Engineer: The binder covers a surface of helices, strands and loops on a putative 3-ketoacyl-acyl carrier protein reductase from leotiomyceta. It is a nanobody, and both chains are numbered sequentially.

Target: MTDNNIKGRLALITGASGGIGAACARDLAIRGLHLALTYWKNKNALLDVVSKIRALTPETSKLRISIHQVDLSQVDQITRLFDEIRDHHHKHIDILVSNAGYGKRIVNIWYETTRDKIIR

Starting nanobody: EVQLVESGGGLVQPGGSLRLSCAASGFTNDYFVMAWFRQAPGKEREGVSGIAVAFSKTYYADSVKGRFTISSDNAKNTVYLQMNSLRPEDTAVYYCARLNDVDLLTDDPEDYDYWGKGTLVTVSS

Modelled complex:
């Protein structure tokens, strides 16, 4: 049994406004991870996901959740996204869930800041 | 550089009104919580009111409910505290604070990421 503890770490979930991305966001929040969530066009769907996450997690957890509008086909917006996350959370991203949507998946994004930060 | 600047403090008689403003600059994400705290001489800093901007969700300390109203103008990156029916016990330095979270409304000052320098409100005859 590995002694992995991901509680308190930061996860980036792309395409989090519905489907698999929303389910991953809920699961990681229940496990105690802070979240950076992205959407491109449907902000209200992502706000609904945030509301459901808060209903599923204790108020005392004080999990940090940020939301970010980003077009993942644009490199400068991806750069801005990572800058926003760093400025918002003051943490490195430890887990990346790449969910760019259905039909035209551009890139599964895996981000490793150092090998010491990947604990699996 | 990120900055929060309070304004609108001053001397007012009991029963009077003031409107505090908190102007934010240098922030790149529009989905945050803002709150007002106050600190009277010799007392701990205490939460007054907060707003989760993306949800238009608010909280108020029991001591100010019905008298104070928090609001935001996102086009101006400004949050307001309308203070009516002021009392001498409202005398304090008022601080605005920002929490980088989409909707976590908390009155714990240790949770907040950025602070303004404060504006003095004095309620006195």
């Amino acid at each position: 049994m590995t002694d992995n503890n991901i509680k308190g770490r930061l996860a980036l979930i792309t395409g989090a406004s519905g489907g698999i991305g929303a389910a991953c966001a809920r699961d990681l929040a229940i496990r105690g991870l802070h979240l950076a969530l992205t959407y491109w066009k449907n902000k209200n769907a992502l706000l609904d996901v945030v509301s459901k996450i808060r209903a599923l997690t204790p108020e005392t957890s004080k999990l940090r959740i940020s939301i970010h509008q980003v077009d993942l086909s644009q490199v400068d917006q991806i750069t801005r996204l990572f800058d926003e996350i760093r400025d918002h959370h003051h943490k490195h991203i430890d887990i990346l869930v790449s969910n760019a949507g259905y039909g035209k998946r551009i890139v599964n994004i895996w981000y490793e800041t150092t090998r010491d930060k990947i604990i699996r | 550089e990120v900055q929060l600047v309070e304004s609108g403090g001053g001397l007012v008689q009991p029963g009077g009104s003031l409107r505090l403003s908190c102007a934010a600059s240098g922030f790149t994400n529009d989905y945050f919580v803002m709150a007002w705290f106050r600190q009277a001489p010799g007392k701990e800093r205490e939460g007054v009111s907060g707003i989760a901007v993306a949800f238009s969700k608010t909280y108020y300390a029991d001591s100010v409910k019905g008298r104070f109203t928090i609001s935001s103008d996102n086009a101006k990156n400004t949050v307001y505290l309308q203070m009516n029916s002021l009392r001498p016990e409202d005398t304090a330095v008022y601080y605005c604070a920002r929490l980088n979270d989409v909707d976590l409304l908390t009155d714990d000052p240790e949770d907040y990421d950025y602070w303004g320098k404060g504006t003095l409100v004095t309620v006195s005859s």

Analyst: Every structure and binding effect here is predicted by computation rather than measured.

Engineer: What does N100A do in the binder's CDR3?

Analyst: Predicted affinity falls. Alanine still rests against target His88, but its backbone hydrogen bond switches from His88 to target Arg64. Binder Asp101 and Asp111 each lose a backbone hydrogen bond, suggesting a disturbed loop.

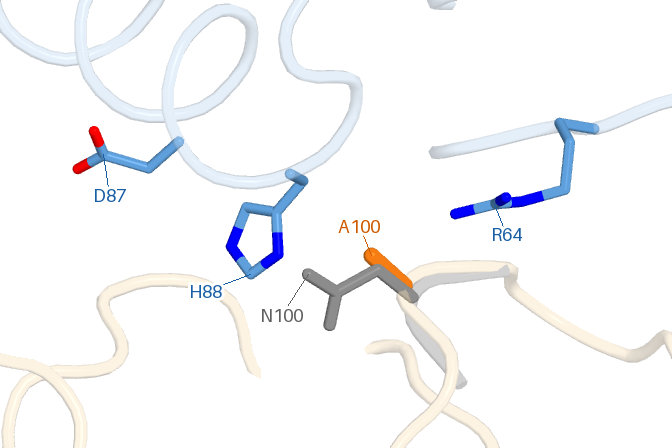
N100A with target Arg64, Asp87 and His88, showing the old side chain in gray, the new in orange and the target in blue. Throughout, dashed lines are the polar contacts of just the one model drawn; the text counts only contacts that most of the models share.

Engineer: And D101S, next door?

Analyst: The calculation favors it, making it the current lead. Serine keeps the hydrogen bond to target Ile65's backbone and the contact with Arg64, while giving up links to Arg54 and His88. Binder Asp103 still pairs with Arg54 and now meets target Val50, so a second acid may be unnecessary here.

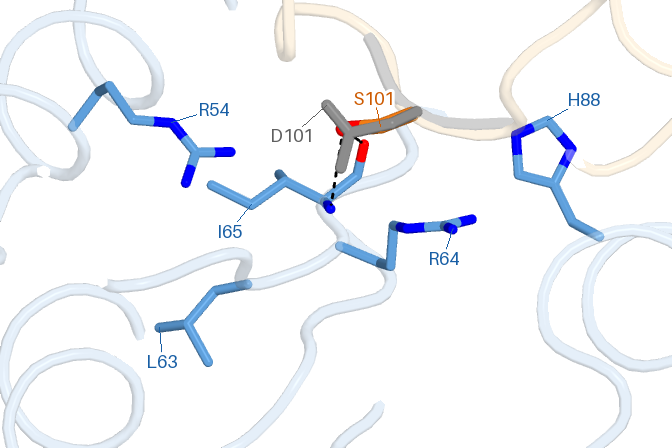
D101S with target Arg54, Arg64, Ile65 and His88.

Engineer: What about A54L in CDR2?

Analyst: It is predicted to destabilize the complex greatly. Leucine presses against target Leu47, which alanine only grazes, but binder Asn29 loses its hydrogen bond to target Ile67's backbone and binder Asp103 leaves Val50. The bulk may displace neighboring loops.

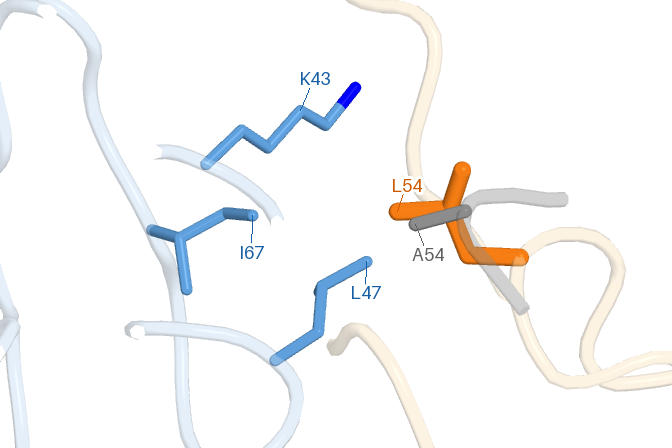
A54L with target Lys43, Leu47 and Ile67.

Engineer: How does R98H/L99E/V102M/Y114H fare?

Analyst: Predicted affinity falls sharply, and the binder cannot be placed reliably. In the lead, Val102 nestles among target Val50, Ile65 and Ile67, Leu99 meets target Arg64, and Tyr114 hydrogen-bonds to target His90. No single edit can be blamed.

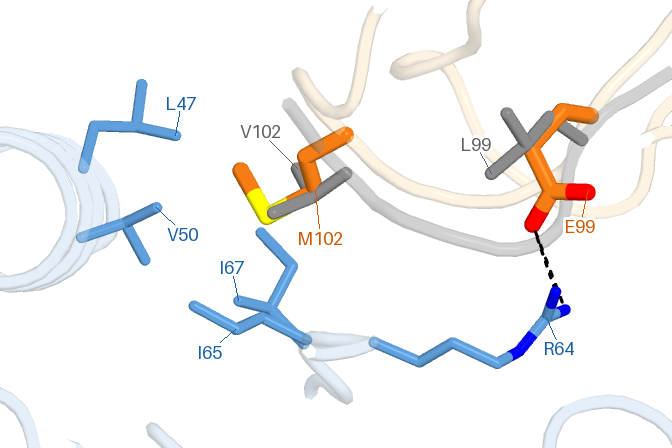
V102M and L99E with target Leu47, Val50, Arg64, Ile65 and Ile67.

Engineer: Does D103E, which keeps the charge, matter?

Analyst: It is predicted to diminish binding. Glutamate retains the Val50 contact and Arg54 salt bridge, and also lies along that target arginine. The contacts don't explain the decline.

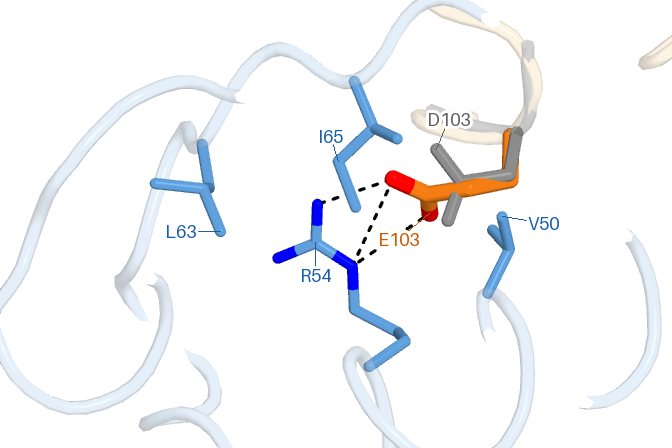
D103E with target Val50 and Arg54.

Engineer: What happens with Y31F/F55I/S101D/D103S?

Analyst: This candidate is disfavored by the calculation. Binder Phe31 lacks the hydroxyl that bonds to target Tyr39, and binder Ile55 keeps target Leu47 but misses Val50. The salt bridge to target Arg54 moves to binder Asp101, leaving Ser103 a hydrogen bond. Any of these could contribute.

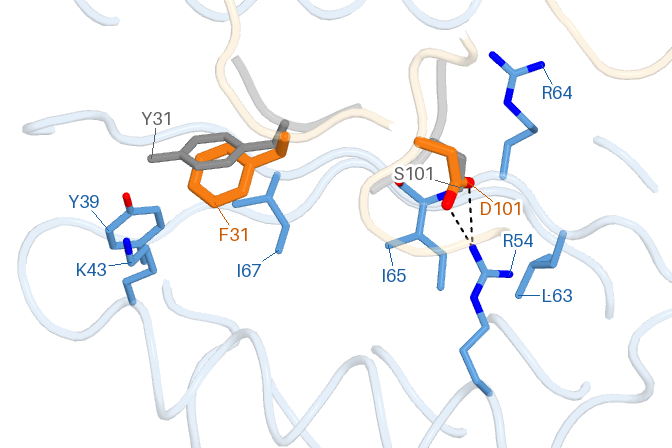
S101D and Y31F with target Tyr39, Lys43, Arg54, Arg64 and Ile65.

Engineer: And D103G alone?

Analyst: Predicted affinity drops steeply. Glycine gives up the target's Val50 contact and Arg54 salt bridge. Despite new contacts elsewhere, binder Val102 loses side-chain contact with target Ile65, and binder Asp111 loses its bonds to target Lys62 and Arg64. The aspartate probably steadies much of CDR3.

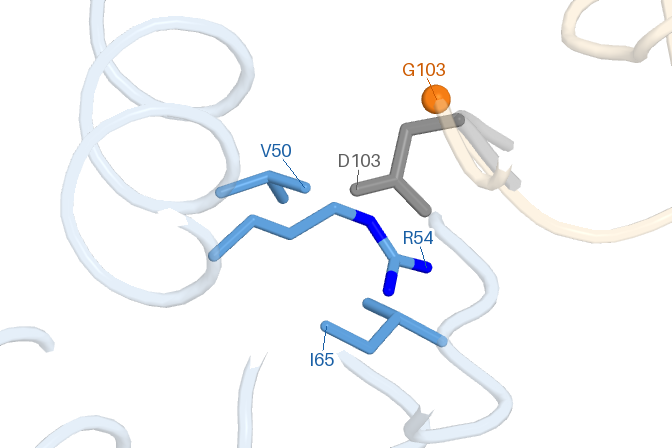
D103G with target Val50, Arg54 and Ile65.

Engineer: What does D30E do in CDR1?

Analyst: It is predicted to boost binding and joins D101S in the current lead. Aspartate has no lasting target contact, whereas glutamate forms a salt bridge with target Lys43, presumably because its extra methylene supplies the reach. Binder Tyr31 also settles against target Tyr39.

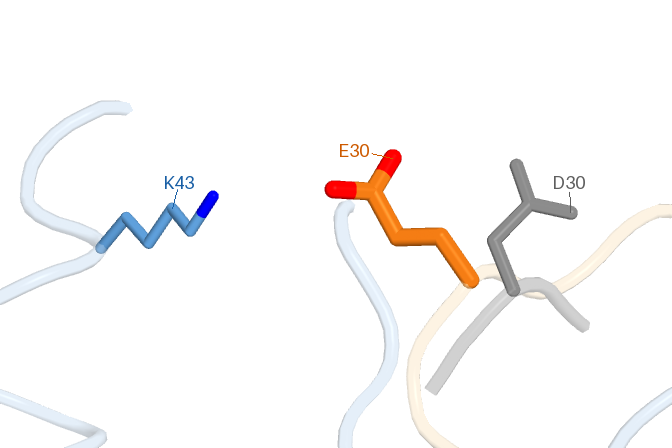
D30E with target Lys43.

Engineer: How about Y31H/D103N/L104G/D108S?

Analyst: The calculation strongly disfavors it and gives no dependable arrangement. The edits remove the acids paired with target Arg54 and Lys62, the leucine beside Lys62, and the tyrosine bonded to target Tyr39. Their effects can't be separated.

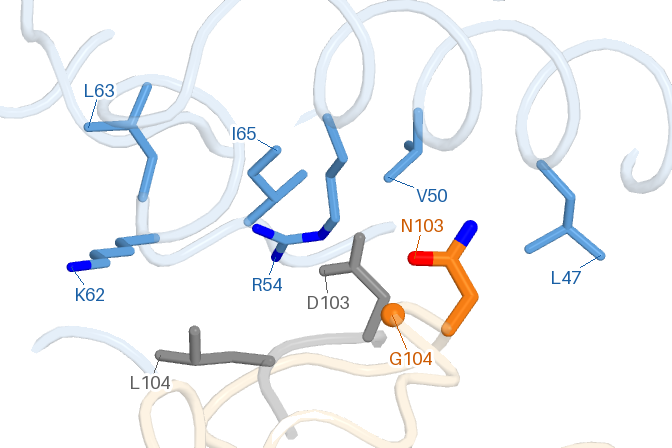
D103N and L104G with target Val50, Arg54 and Lys62.

Engineer: Is A54L any different on this lead?

Analyst: Predicted affinity again falls sharply. Leucine gains contact with target Leu47, while binder Asn29 loses its links to target Ile67, Glu84 and His88. The repeated disturbance of CDR1 suggests there is little room here.

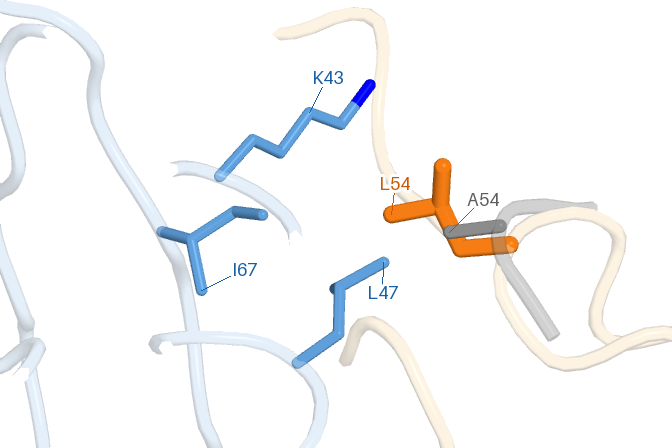
A54L with target Lys43, Leu47 and Ile67.

Engineer: And S56G, also in CDR2?

Analyst: Predicted binding is essentially unchanged, so the lead keeps serine. Neither residue makes steady contact with the target.

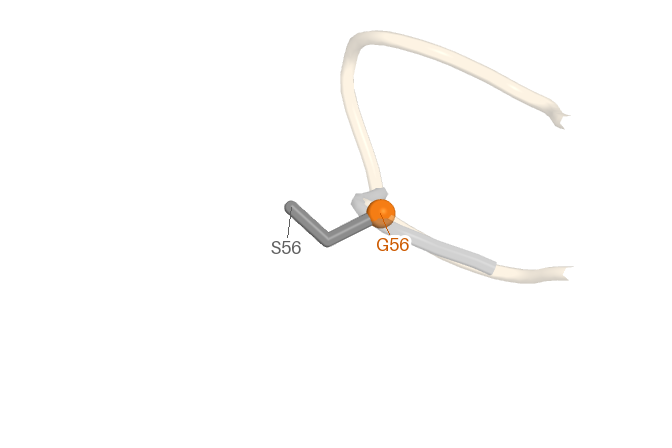
S56G, with no target residue close enough to draw.

Engineer: What comes of T28R/Y31L/F55L/V102A?

Analyst: It is predicted to destabilize the complex severely. Binder Arg28 pairs with target Asp87 but approaches the like-charged Arg86. The smaller side chains shed target contacts: Leu31 loses Tyr39, Leu55 loses Val50, and Ala102 loses Val50 and its side-chain contact with Ile65. Binder Glu30's salt bridge goes too. Thinner hydrophobic contact is one plausible cause.

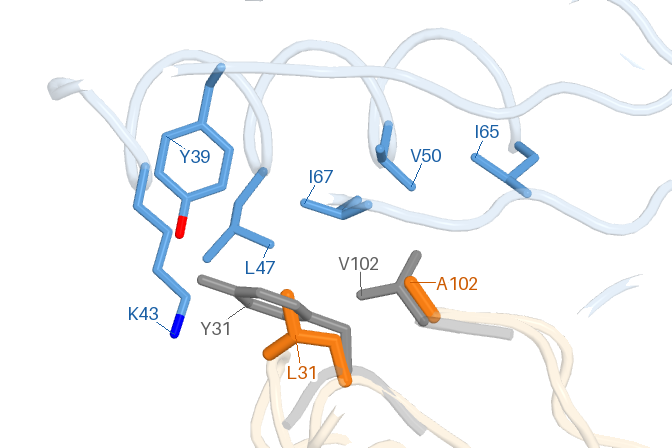
Y31L and V102A with target Tyr39, Lys43, Val50, Ile65 and Ile67.

Engineer: And N29Q/Y31N/N100G/Y114F?

Analyst: Predicted affinity rises, and all four enter the current lead. Binder Gln29 and Phe114 lack their predecessors' steady target contacts, and Gly100 drops the hydrogen bonds that Asn100 makes to target Asp87 in the previous lead. Binder Asn31 leaves target Tyr39 but hydrogen-bonds to Lys43 and still touches Ile67. Meanwhile binder Arg98 gains a salt bridge and hydrogen bond with Asp87, and binder Phe32 meets target His88. That exchange may explain the gain, though no edit can be credited alone.

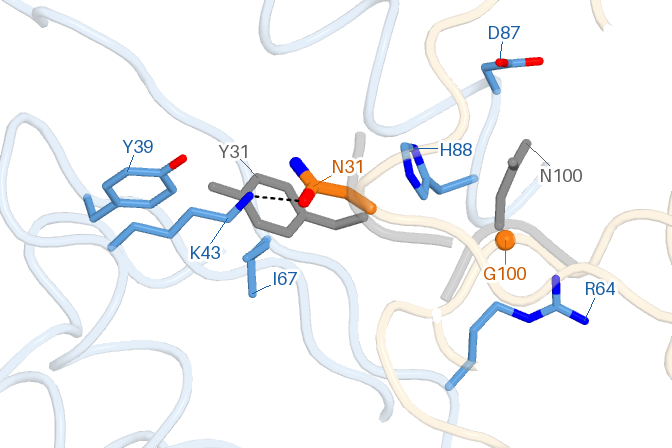
Y31N and N100G with target Tyr39, Lys43, Ile67, Asp87 and His88.

Engineer: What does G100R do from there?

Analyst: It is predicted to diminish binding greatly. Glycine only skims the surface, while arginine lies against target His88 and His90 and hydrogen-bonds to the latter. However, binder Arg98 loses both bonds to target Asp87, and binder Asn31 leaves target Ile67. A long, positive side chain may crowd out Arg98.

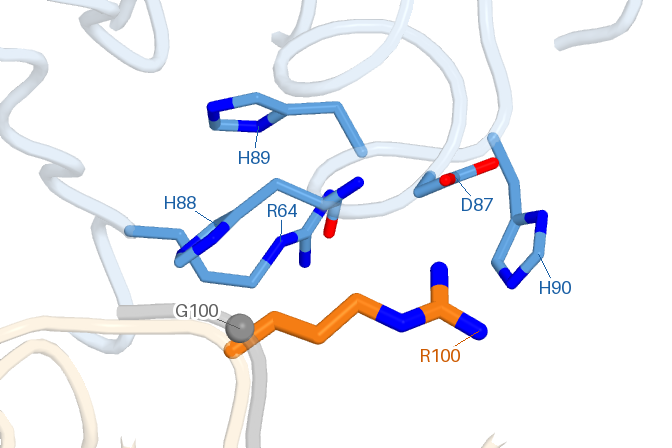
G100R with target Arg64, Asp87, His88 and His90.

Engineer: How does S101A/D103N/L104R/D111S do?

Analyst: It is heavily disfavored by the calculation, and its placement is uncertain. It removes the hydroxyl near target Ile65 and the acids paired with target Arg54 and Lys62, and puts arginine where leucine meets that lysine. Charge mismatch is plausible but unproven.

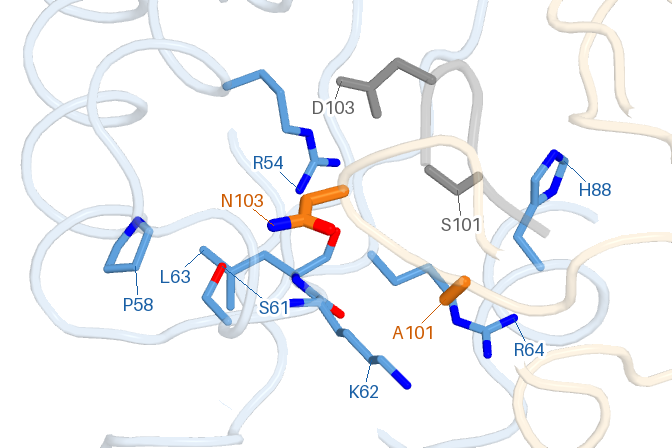
D103N and S101A laid onto the earlier design's pose, with target Arg54, Lys62 and Arg64.

Engineer: What about D113F?

Analyst: Predicted affinity falls a long way. The ring touches target Arg64, His88, His89 and His90, but the salt bridge to Arg64 disappears, as does binder Arg98's hydrogen bond to target Asp87's backbone. Broader contact apparently cannot replace the charge pair.

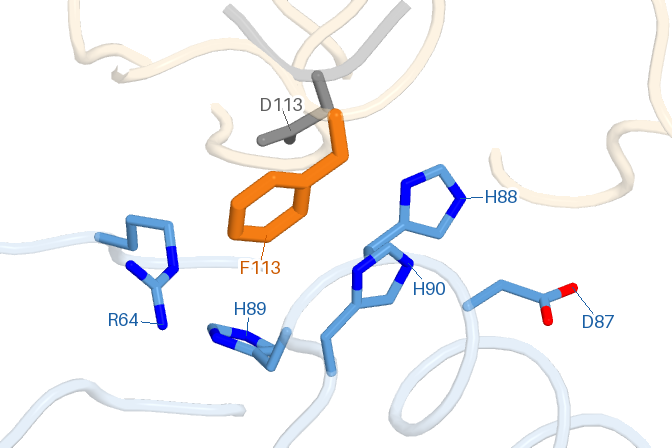
D113F with target Arg64, His88, His89 and His90.

Engineer: And D103N by itself?

Analyst: It is predicted to destabilize the complex markedly. Asparagine is similar in size but neutral, and holds neither target Val50 nor Arg54. The binder shifts, and its Asn31 loses target Lys43 and Ile67. Charge seems central here, although the glutamate result suggests length matters too.

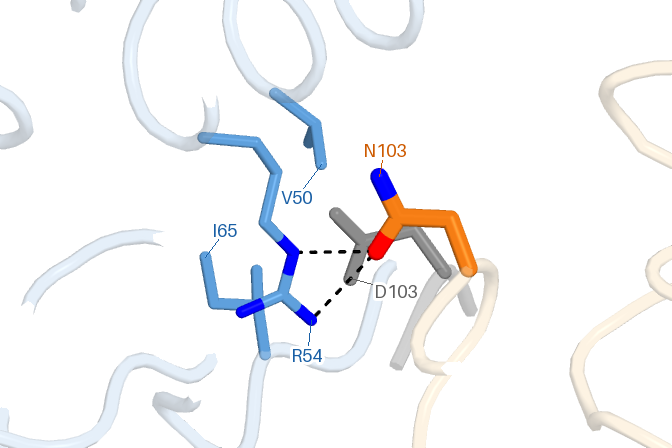
D103N with target Val50, Arg54 and Ile65.

Engineer: Which design is best overall?

Analyst: The one carrying N29Q/D30E/Y31N/N100G/D101S/Y114F. Its predicted affinity is far above the starting design's, and its interface is modelled with confidence.

Final nanobody: EVQLVESGGGLVQPGGSLRLSCAASGFTQENFVMAWFRQAPGKEREGVSGIAVAFSKTYYADSVKGRFTISSDNAKNTVYLQMNSLRPEDTAVYYCARLGSVDLLTDDPEDYDFWGKGTLVTVSS

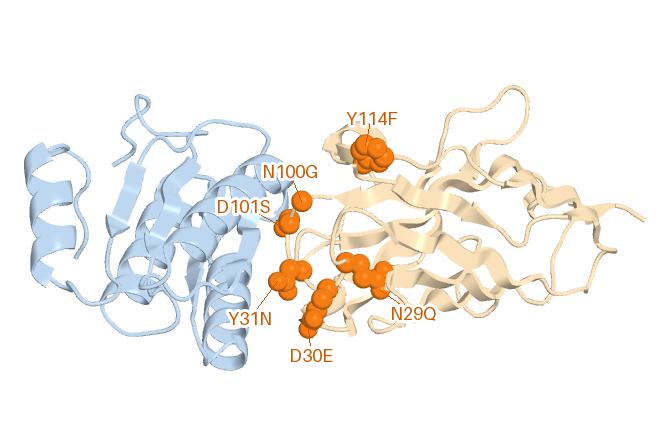
The final complex, with the target pale blue, the binder pale orange and side chains that differ from the start as orange spheres.

Engineer: So what does this target want from a binder?

Analyst: The predictions favor acids facing its positive residues: binder Asp103 at Arg54, Asp113 at Arg64, and the longer Glu30 at Lys43. Binder Asp108 and Asp111 pair with target Lys62, and binder Arg98 with target Asp87, though none of these three is tested alone.

Binder Phe55 and Val102 cover the target's hydrophobic Leu47, Val50 and Ile67, and Val102's backbone bonds to target Ile65. Both change only in combinations, all disfavored. Small residues appear to suit the nearby binder positions: alanine at 54, serine at 101 and, within its combination, glycine at 100.

The predictions argue against bulk at 54, arginine or alanine at 100, an aromatic ring replacing the acid at 113, and lengthening or neutralizing Asp103. A new local contact often fails to pay when existing ones are lost elsewhere.